Editing an antibody against a mollusc LAMTOR5

A leucine at the very end of the target chain sits among loops from both halves of this antibody Fv. The target is late endosomal/lysosomal adaptor and MAPK and MTOR activator 5 (LAMTOR5), from Mollusca. All structures and binding outcomes here are computed, not measured.

Target sequence: MERQLEKHLEETCRVPGISGALCADNNGLCLAARGCKPELAGHVASIAQQASQLHPNASTTPVICIESEGGSVLIKSENDVTMAMFKTPL

Starting design: VH: EVQLVQSGAEVKKPGSSVKVSCKASGGNFRNFIISWVRQAPGQGLEWMGAILASDGTTNYAQKFQGRVTITADESTSTAYMELSSLRSEDTAVYYCARLTLAGFTLDYWGQGTLVTVSS VL: NFMLTQPHSVSESPGKTVTISCTRSSGDISDYLVQWYQQRPGSAPTTVIYENYRRPSGVPDRFSGSIDSSSNSASLTISGLKTEDEADYYCQSYEGSRVNLVFGGGTKLTVL

The two are predicted to dock like this:
């Protein structure tokens, strides 16, 4: 499972503009990471958990986008796994 | 398998310009970021800049800003680096390499192009 | 604005282990990723380590990378040293949120 997940993240990071990706469980454990620090997993999971509290009755989890001058982060949780994608401008 | 093949060696006079080509094969060139790195004789590697082939977006190292122009031609899968106002200090081997933004890694390199600047 | 400092040269006998250091002058090295390139005489560089410790396909497992936060350095370790490992080695990292690649000064590895 983790080898297939790392291969998936590797393929994701080949998309233009993607500089990293990671996958975390509900406890903030990093399940896989490419192009970024695995230690970010706790922050990613925590952000996703707190964002879900804004709309507790929603049928789907939110997509979270954090934009800054140096790039952006997209975060979404599904099936007790939280994914983050990091984008960096050239 | 990705391959980058560069144009042949050049001899130039001070004050002129050189344009080195880098032809890519074995992938979708639109998705490539082509970086240029030079190495003066007996010296280390020095990053010059890069281009995203799909939209022509460039980023140049500050040292070369104003003298370097990096371009890409999707129809021929070729990137180019032009360096103007050449000086003897610009004598170097010039490499193209594919940049992956994951970790900012140069994963495939061209064979290098020797540019000699002499009077 | 930072530098990566490597020893100018290292030497060791075949079969032994060598470690090449790469020290970052500013910023915490553990906040970034480090690559290592091998360059044999007359040849283009090739990647032997990326993302601190990962090996490309075809690079033998006797090549390994590591990070030491206390000394703010990365290291390339080559065990079971072979004469074919004789080459120049460059570390590379980046700074800021935009692409800006910085190479170390390079280390000449001599095997004998």
């Amino acid at each position: 499972m983790e080898r297939q997940l790392e291969k998936h993240l590797e393929e994701t990071c080949r998309v233009p503009g993607i500089s990293g990706a990671l996958c975390a469980d509900n406890n903030g454990l990093c399940l896989a990471a490419r192009g970024c620090k695995p230690e970010l997993a706790g922050h990613v999971a925590s952000i996703a958990q707190q964002a879900s509290q804004l709309h507790p009755n929603a049928s789907t989890t939110p997509v979270i986008c954090i934009e800054s001058e140096g790039g952006s982060v997209l975060i979404k949780s599904e099936n007790d796994v939280t994914m983050a994608m990091f984008k960096t401008p050239l | 398998e990705v391959q980058l093949v560069q144009s042949g060696a050049e001899v130039k006079k001070p004050g002129s310009s050189v344009k080195v080509s880098c032809k890519a094969s074995g992938g979708n060139f639109r998705n490539f970021i082509i970086s240029w790195v030079r190495q003066a004789p007996g010296q280390g590697l020095e990053w010059m800049g890069a281009i995203l082939a799909s939209d022509g977006t460039t980023n140049y190292a500050q040292k070369f800003q104003g003298r370097v122009t990096i371009t890409a031609d999707e129809s021929t899968s070729t990137a180019y680096m032009e360096l103007s106002s050449l000086r003897s200090e610009d004598t170097a081997v010039y490499y193209c390499a594919r940049l992956t933004l994951a970790g900012f890694t140069l994963d495939y390199w061209g064979q290098g192009t020797l540019v000699t600047v002499s009077s | 604005n930072f530098m990566l400092t490597q020893p100018h040269s290292v030497s060791e006998s075949p079969g032994k282990t060598v470690t090449i250091s790469c020290t970052r002058s500013s910023g915490d090295i553990s906040d970034y990723l480090v690559q290592w390139y091998q360059q044999r005489p007359g040849s283009a560089p090739t990647t032997v380590i990326y993302e601190n410790y990962r090996r490309p396909s075809g690079v033998p497992d006797r090549f390994s990378g590591s990070i030491d936060s206390s000394s703010n350095s990365a290291s390339l370790t080559i065990s079971g040293l072979k004469t074919e490992d004789e080459a120049d080695y460059y570390c590379q990292s980046y700074e800021g949120s935009r692409v800006n690649l910085v190479f170390g000064g390079g280390t000449k590895l001599t095997v004998l």

Antibody residues carry the prefix VH or VL, and unprefixed residues belong to the target. Numbering runs sequentially along each chain.

Trial 1. Problem: VH T57, in CDR-H2, rests against the terminal L90. What does VH T57H do? Solution: It is expected to reduce affinity sharply. No reliable pose emerges, so contacts cannot explain the loss.

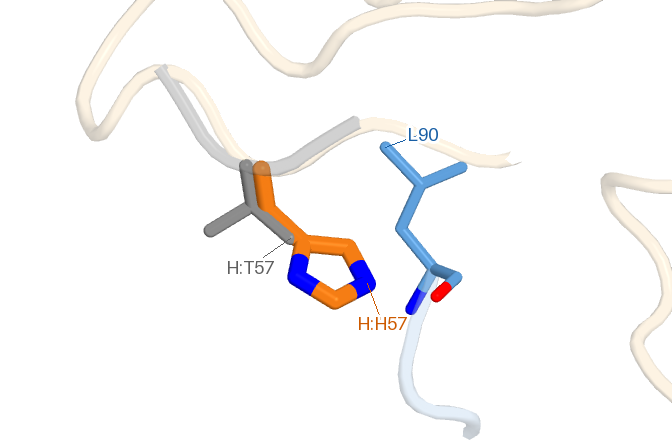
VH T57H overlaid on the earlier pose near L90, with the old side chain gray, the new one orange and target residues blue. The close-ups each come from a single predicted structure, whose polar contacts are dashed; the description keeps to bonds found in a majority of the models.

Trial 2. Problem: Does the hydrophobic VH T57L suit that same contact with L90? Solution: The predicted effect is strongly negative. The pose is again uncertain, though both replacements are larger than threonine, which suggests limited room.

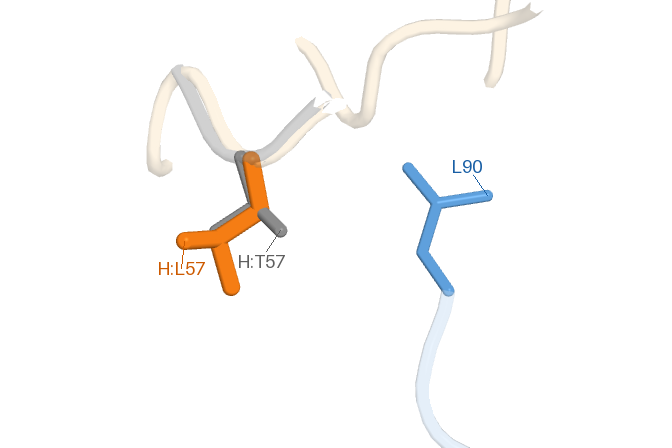
VH T57L overlaid on the earlier pose, beside L90.

Trial 3. Problem: VL L33, in CDR-L1, lies against G35. What happens when VL L33G removes its side chain? Solution: The variant is predicted to bind far more weakly. It has no dependable pose, but leucine may supply packing that glycine cannot.

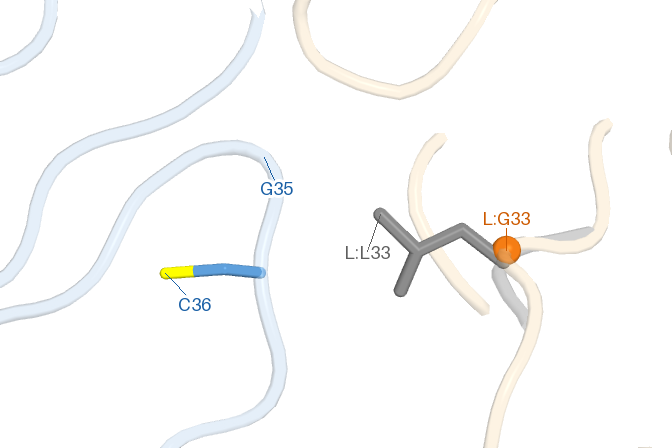
VL L33G overlaid on the earlier pose, with G35 and C36.

Trial 4. Problem: VL S97, in CDR-L3, touches G70. How does VL S97T fare? Solution: It is predicted to be harmless, but brings no gain and is not kept. Threonine touches G70 too, and its extra methyl finds no new partner.

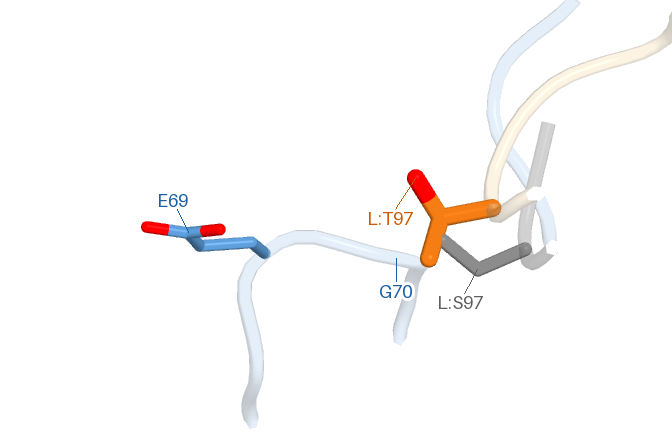
VL S97T beside E69 and G70.

Trial 5. Problem: What if VL L33D puts an acid where leucine meets G35? Solution: This is predicted to be very harmful. The binding geometry is unclear, but the glycine and aspartate results together suggest a need for nonpolar bulk.

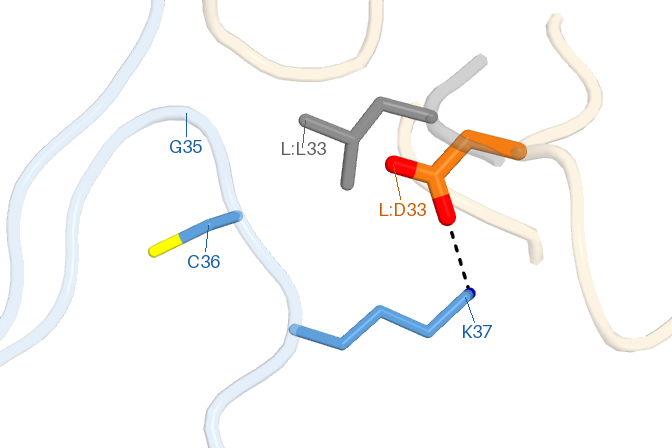
VL L33D with G35, C36 and K37.

Trial 6. Problem: VH A102, in CDR-H3, sits against C13. What comes of enlarging it with VH A102I? Solution: The edit is expected to reduce affinity. No trustworthy pose is available, though isoleucine may simply be too large.

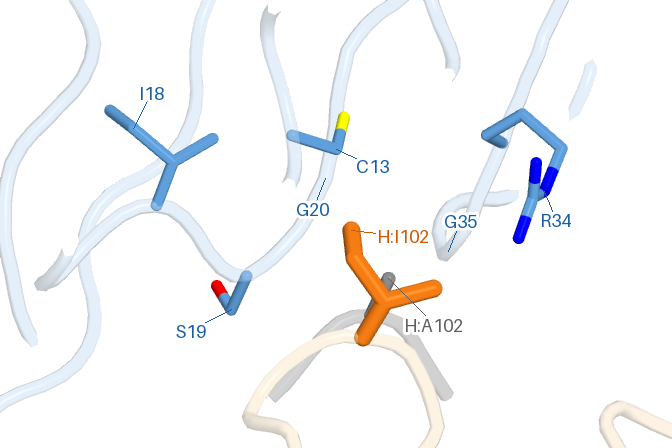
VH A102I among C13, I18, S19, G20, R34 and G35.

Trial 7. Problem: VH T100, also in CDR-H3, has no consistent target contact. What does VH T100F change? Solution: The variant is predicted to bind more tightly and replaces the starting design as the running best. The ring lies against C13 and R14 on the target helix, probably covering surface that threonine cannot reach.

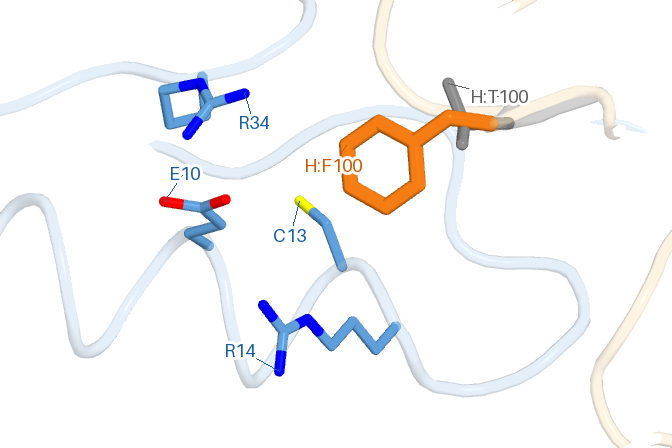
VH T100F with E10, C13, R14 and R34.

Trial 8. Problem: On this new background, how does VH A102L compare with the alanine touching C13? Solution: The predicted effect is negative. Leucine reaches E10, C13, G20, R34 and G35, and neighbouring residues gain packing, but VH R98 now lies near the similarly positive R14. Crowding or repulsion may outweigh the added contact.

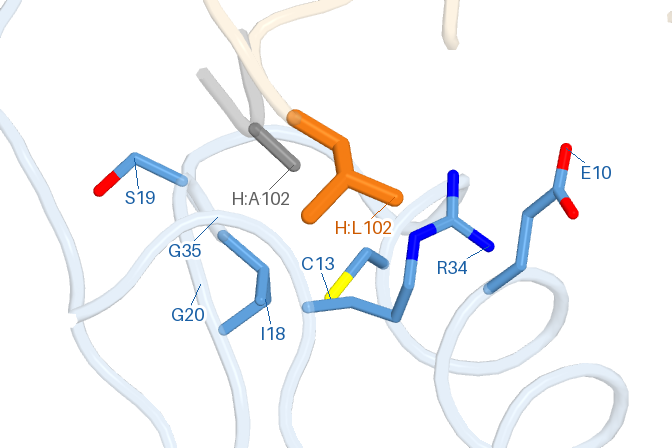
VH A102L among E10, C13, I18, S19, G20, R34 and G35.

Trial 9. Problem: VL N52, in CDR-L2, lacks a steady partner. Does adding a charge with VL N52D matter? Solution: It is expected to enhance affinity and joins the running best. Aspartate forms a salt bridge with K37, while VL D31 loses its own. K37 also gains hydrogen bonds to the backbones of VL S30 and VL Y32, plus packing with VL L33, so the lysine seems better enclosed.

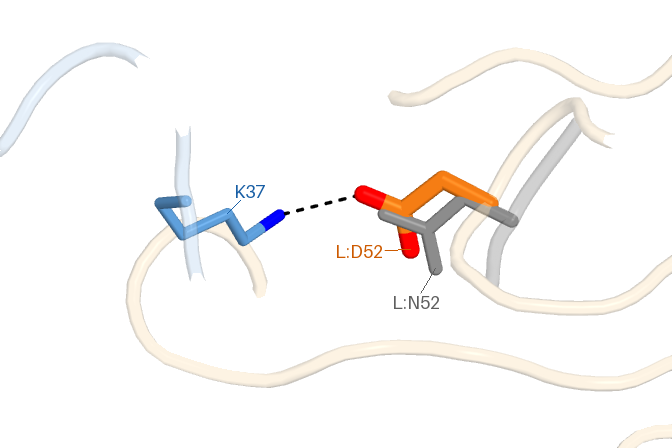
VL N52D beside K37.

Trial 10. Problem: VL V99, in CDR-L3, contacts L90. How does the aromatic VL V99F do? Solution: It is predicted to be harmful. Phenylalanine still touches L90, but VL R98 loses its hydrogen bond to that residue's backbone, perhaps because the ring displaces the target's tail.

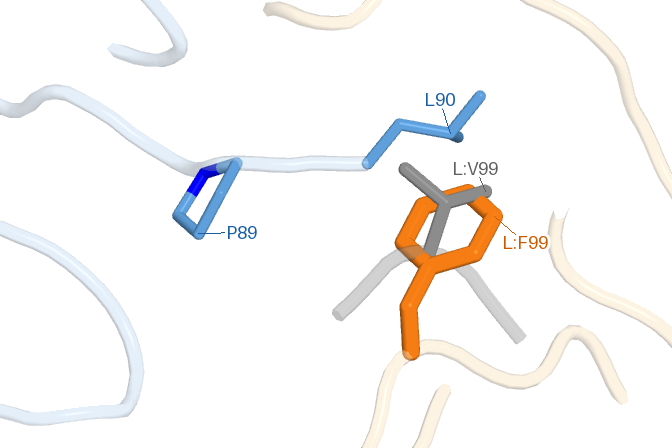
VL V99F with P89 and L90.

Trial 11. Problem: What about VL V99M, which offers L90 a flexible side chain instead of valine? Solution: This variant is predicted to bind more weakly than the running best. Methionine keeps the L90 contact, but the same hydrogen bond disappears and VH R98 nears R14. Compact valine probably leaves the tail better placed.

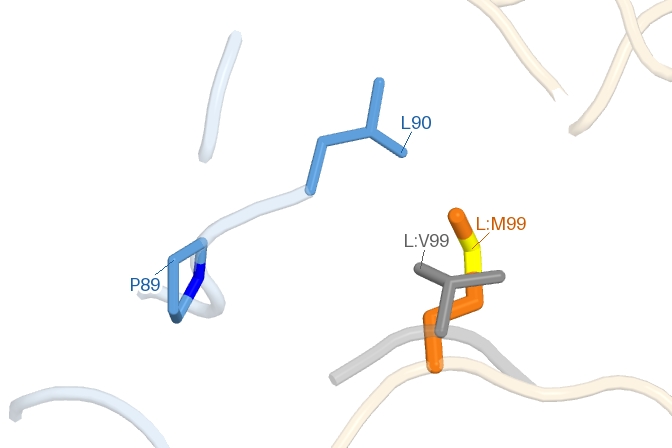
VL V99M with P89 and L90.

Trial 12. Problem: VH G103, in CDR-H3, only grazes S19 and G35. What follows from VH G103F? Solution: It is expected to reduce affinity greatly. The ring meets E10, R34 and G35, but VH F100 loses C13 and VL R54 loses its hydrogen bond to the A33 backbone. The loop may need glycine's small size or flexibility.

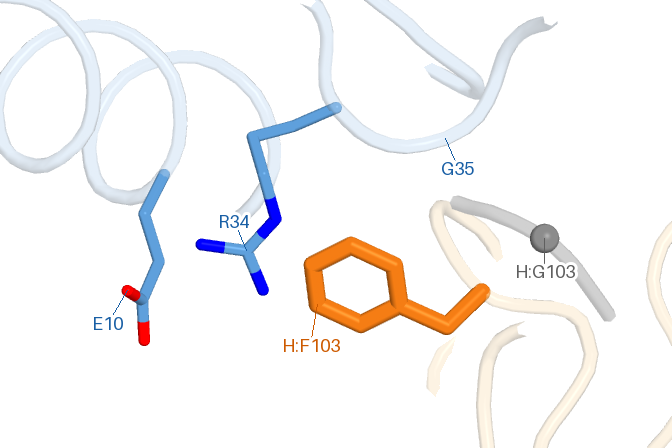
VH G103F with E10, R34 and G35.

Trial 13. Problem: How does VH A102V, which branches the alanine facing C13, perform? Solution: The predicted effect is neutral, so alanine stays. Valine touches C13, S19 and R34, and VH G103 gains a backbone hydrogen bond with S19. However, VH F100 leaves C13 and R14, and VH N31 leaves P16, so gains and losses plausibly cancel.

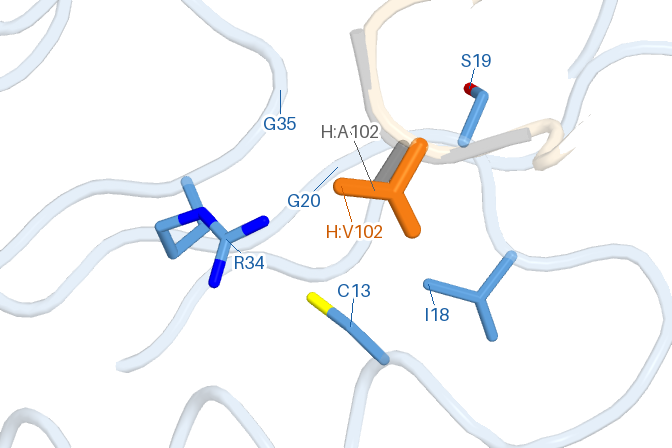
VH A102V among C13, I18, S19, G20, R34 and G35.

Trial 14. Problem: VL R98, in CDR-L3, leans on L90 and hydrogen-bonds to its backbone. What does VL R98V do? Solution: Much weaker binding is predicted. The pose moves, valine lands against E11, and VL S30 loses its bond to K37. Arginine's long, polar side chain likely helps hold the target's tail in position.

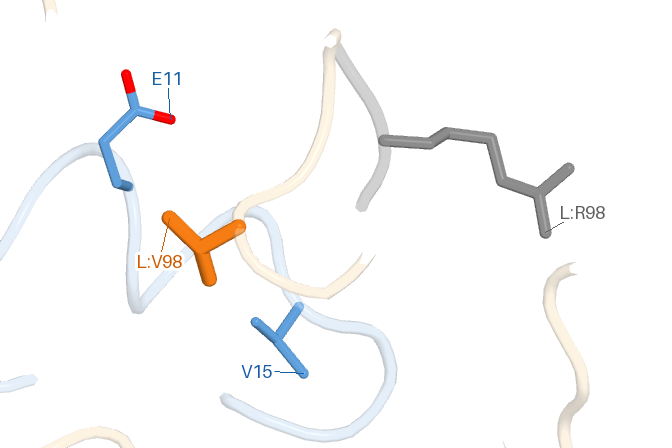
VL R98V with E11 and V15, the old binder overlaid on the new pose.

Trial 15. Problem: VH L101, in CDR-H3, rests on G17 and S19. How does the polar VH L101Q compare? Solution: It is predicted to be helpful and is carried forward. Glutamine hydrogen-bonds to the backbones of C13, V15, G17 and I18 while nestling against P16, G17 and I18. Its amide probably satisfies backbone groups that leucine cannot, outweighing a lost bond between VL S30 and K37.

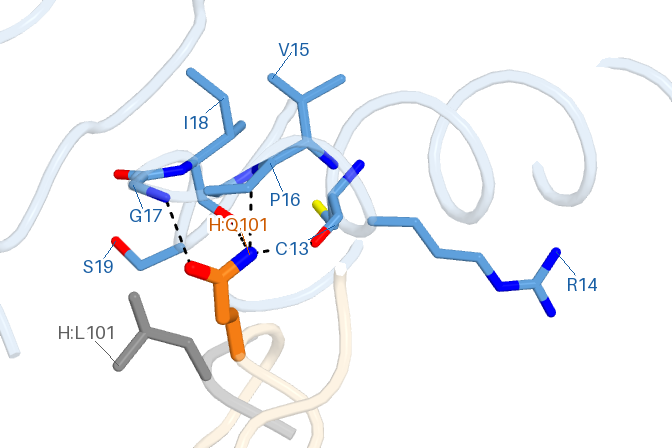
VH L101Q with C13, R14, V15, P16, G17, I18 and S19.

Trial 16. Problem: The framework residue VL Y50 just brushes R34. What is the effect of VL Y50D? Solution: Predicted affinity is about unchanged, and tyrosine stays. Aspartate finds no lasting partner. VH D107 gains a salt bridge with R14, while VL R54 loses its links to E6 and A33, possibly an even trade.

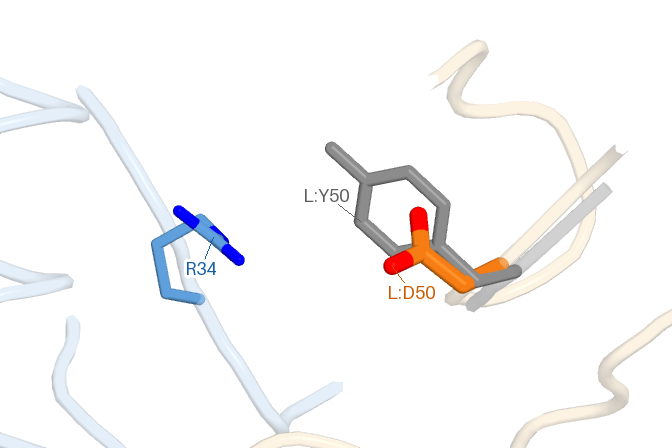
VL Y50D beside R34.

Trial 17. Problem: What happens when VH G103Y puts a hydroxyl-bearing ring at the glycine near S19 and G35? Solution: The predicted effect is strongly negative. Tyrosine hydrogen-bonds to R34 and lies against R34 and G35, but VH Q101 loses its hold on C13, V15 and P16. As with phenylalanine, a ring here seems to unseat its neighbours.

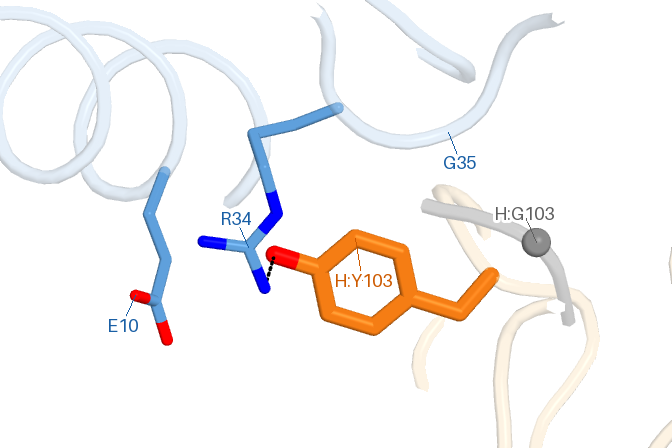
VH G103Y with E10, R34 and G35.

The overall best design combines VH T100F, VL N52D and VH L101Q. It is predicted to bind far more tightly than the start, with moderate confidence in the modelled interface.

Final design: VH: EVQLVQSGAEVKKPGSSVKVSCKASGGNFRNFIISWVRQAPGQGLEWMGAILASDGTTNYAQKFQGRVTITADESTSTAYMELSSLRSEDTAVYYCARLFQAGFTLDYWGQGTLVTVSS VL: NFMLTQPHSVSESPGKTVTISCTRSSGDISDYLVQWYQQRPGSAPTTVIYEDYRRPSGVPDRFSGSIDSSSNSASLTISGLKTEDEADYYCQSYEGSRVNLVFGGGTKLTVL

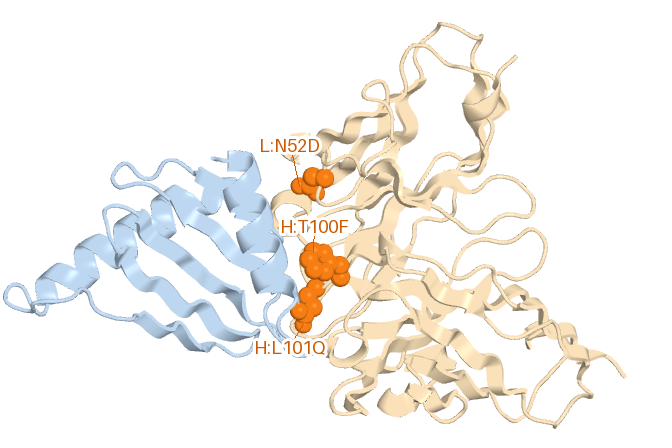
The final complex, with the target pale blue, the binder pale orange and side chains that differ from the start as orange spheres.

For this target, the predictions favor an aromatic ring at VH 100 against E10, C13 and R14, and an amide at VH 101 for the backbone between C13 and I18. Around G35 and K37, they favor leucine at VL 33 and an acid at VL 52. The salt bridges from VL E51 to R34 and from VL R54 to E6 are also part of the final interface, although neither position is edited. At L90, the preferred partners among those tried are compact VH T57 and VL V99, with arginine retained at VL 98.

The predictions argue against rings at VH 103, leucine or isoleucine at VH 102, and extra bulk around L90. Where a small residue already fits, a larger one often gains contacts only by disturbing those of its neighbours.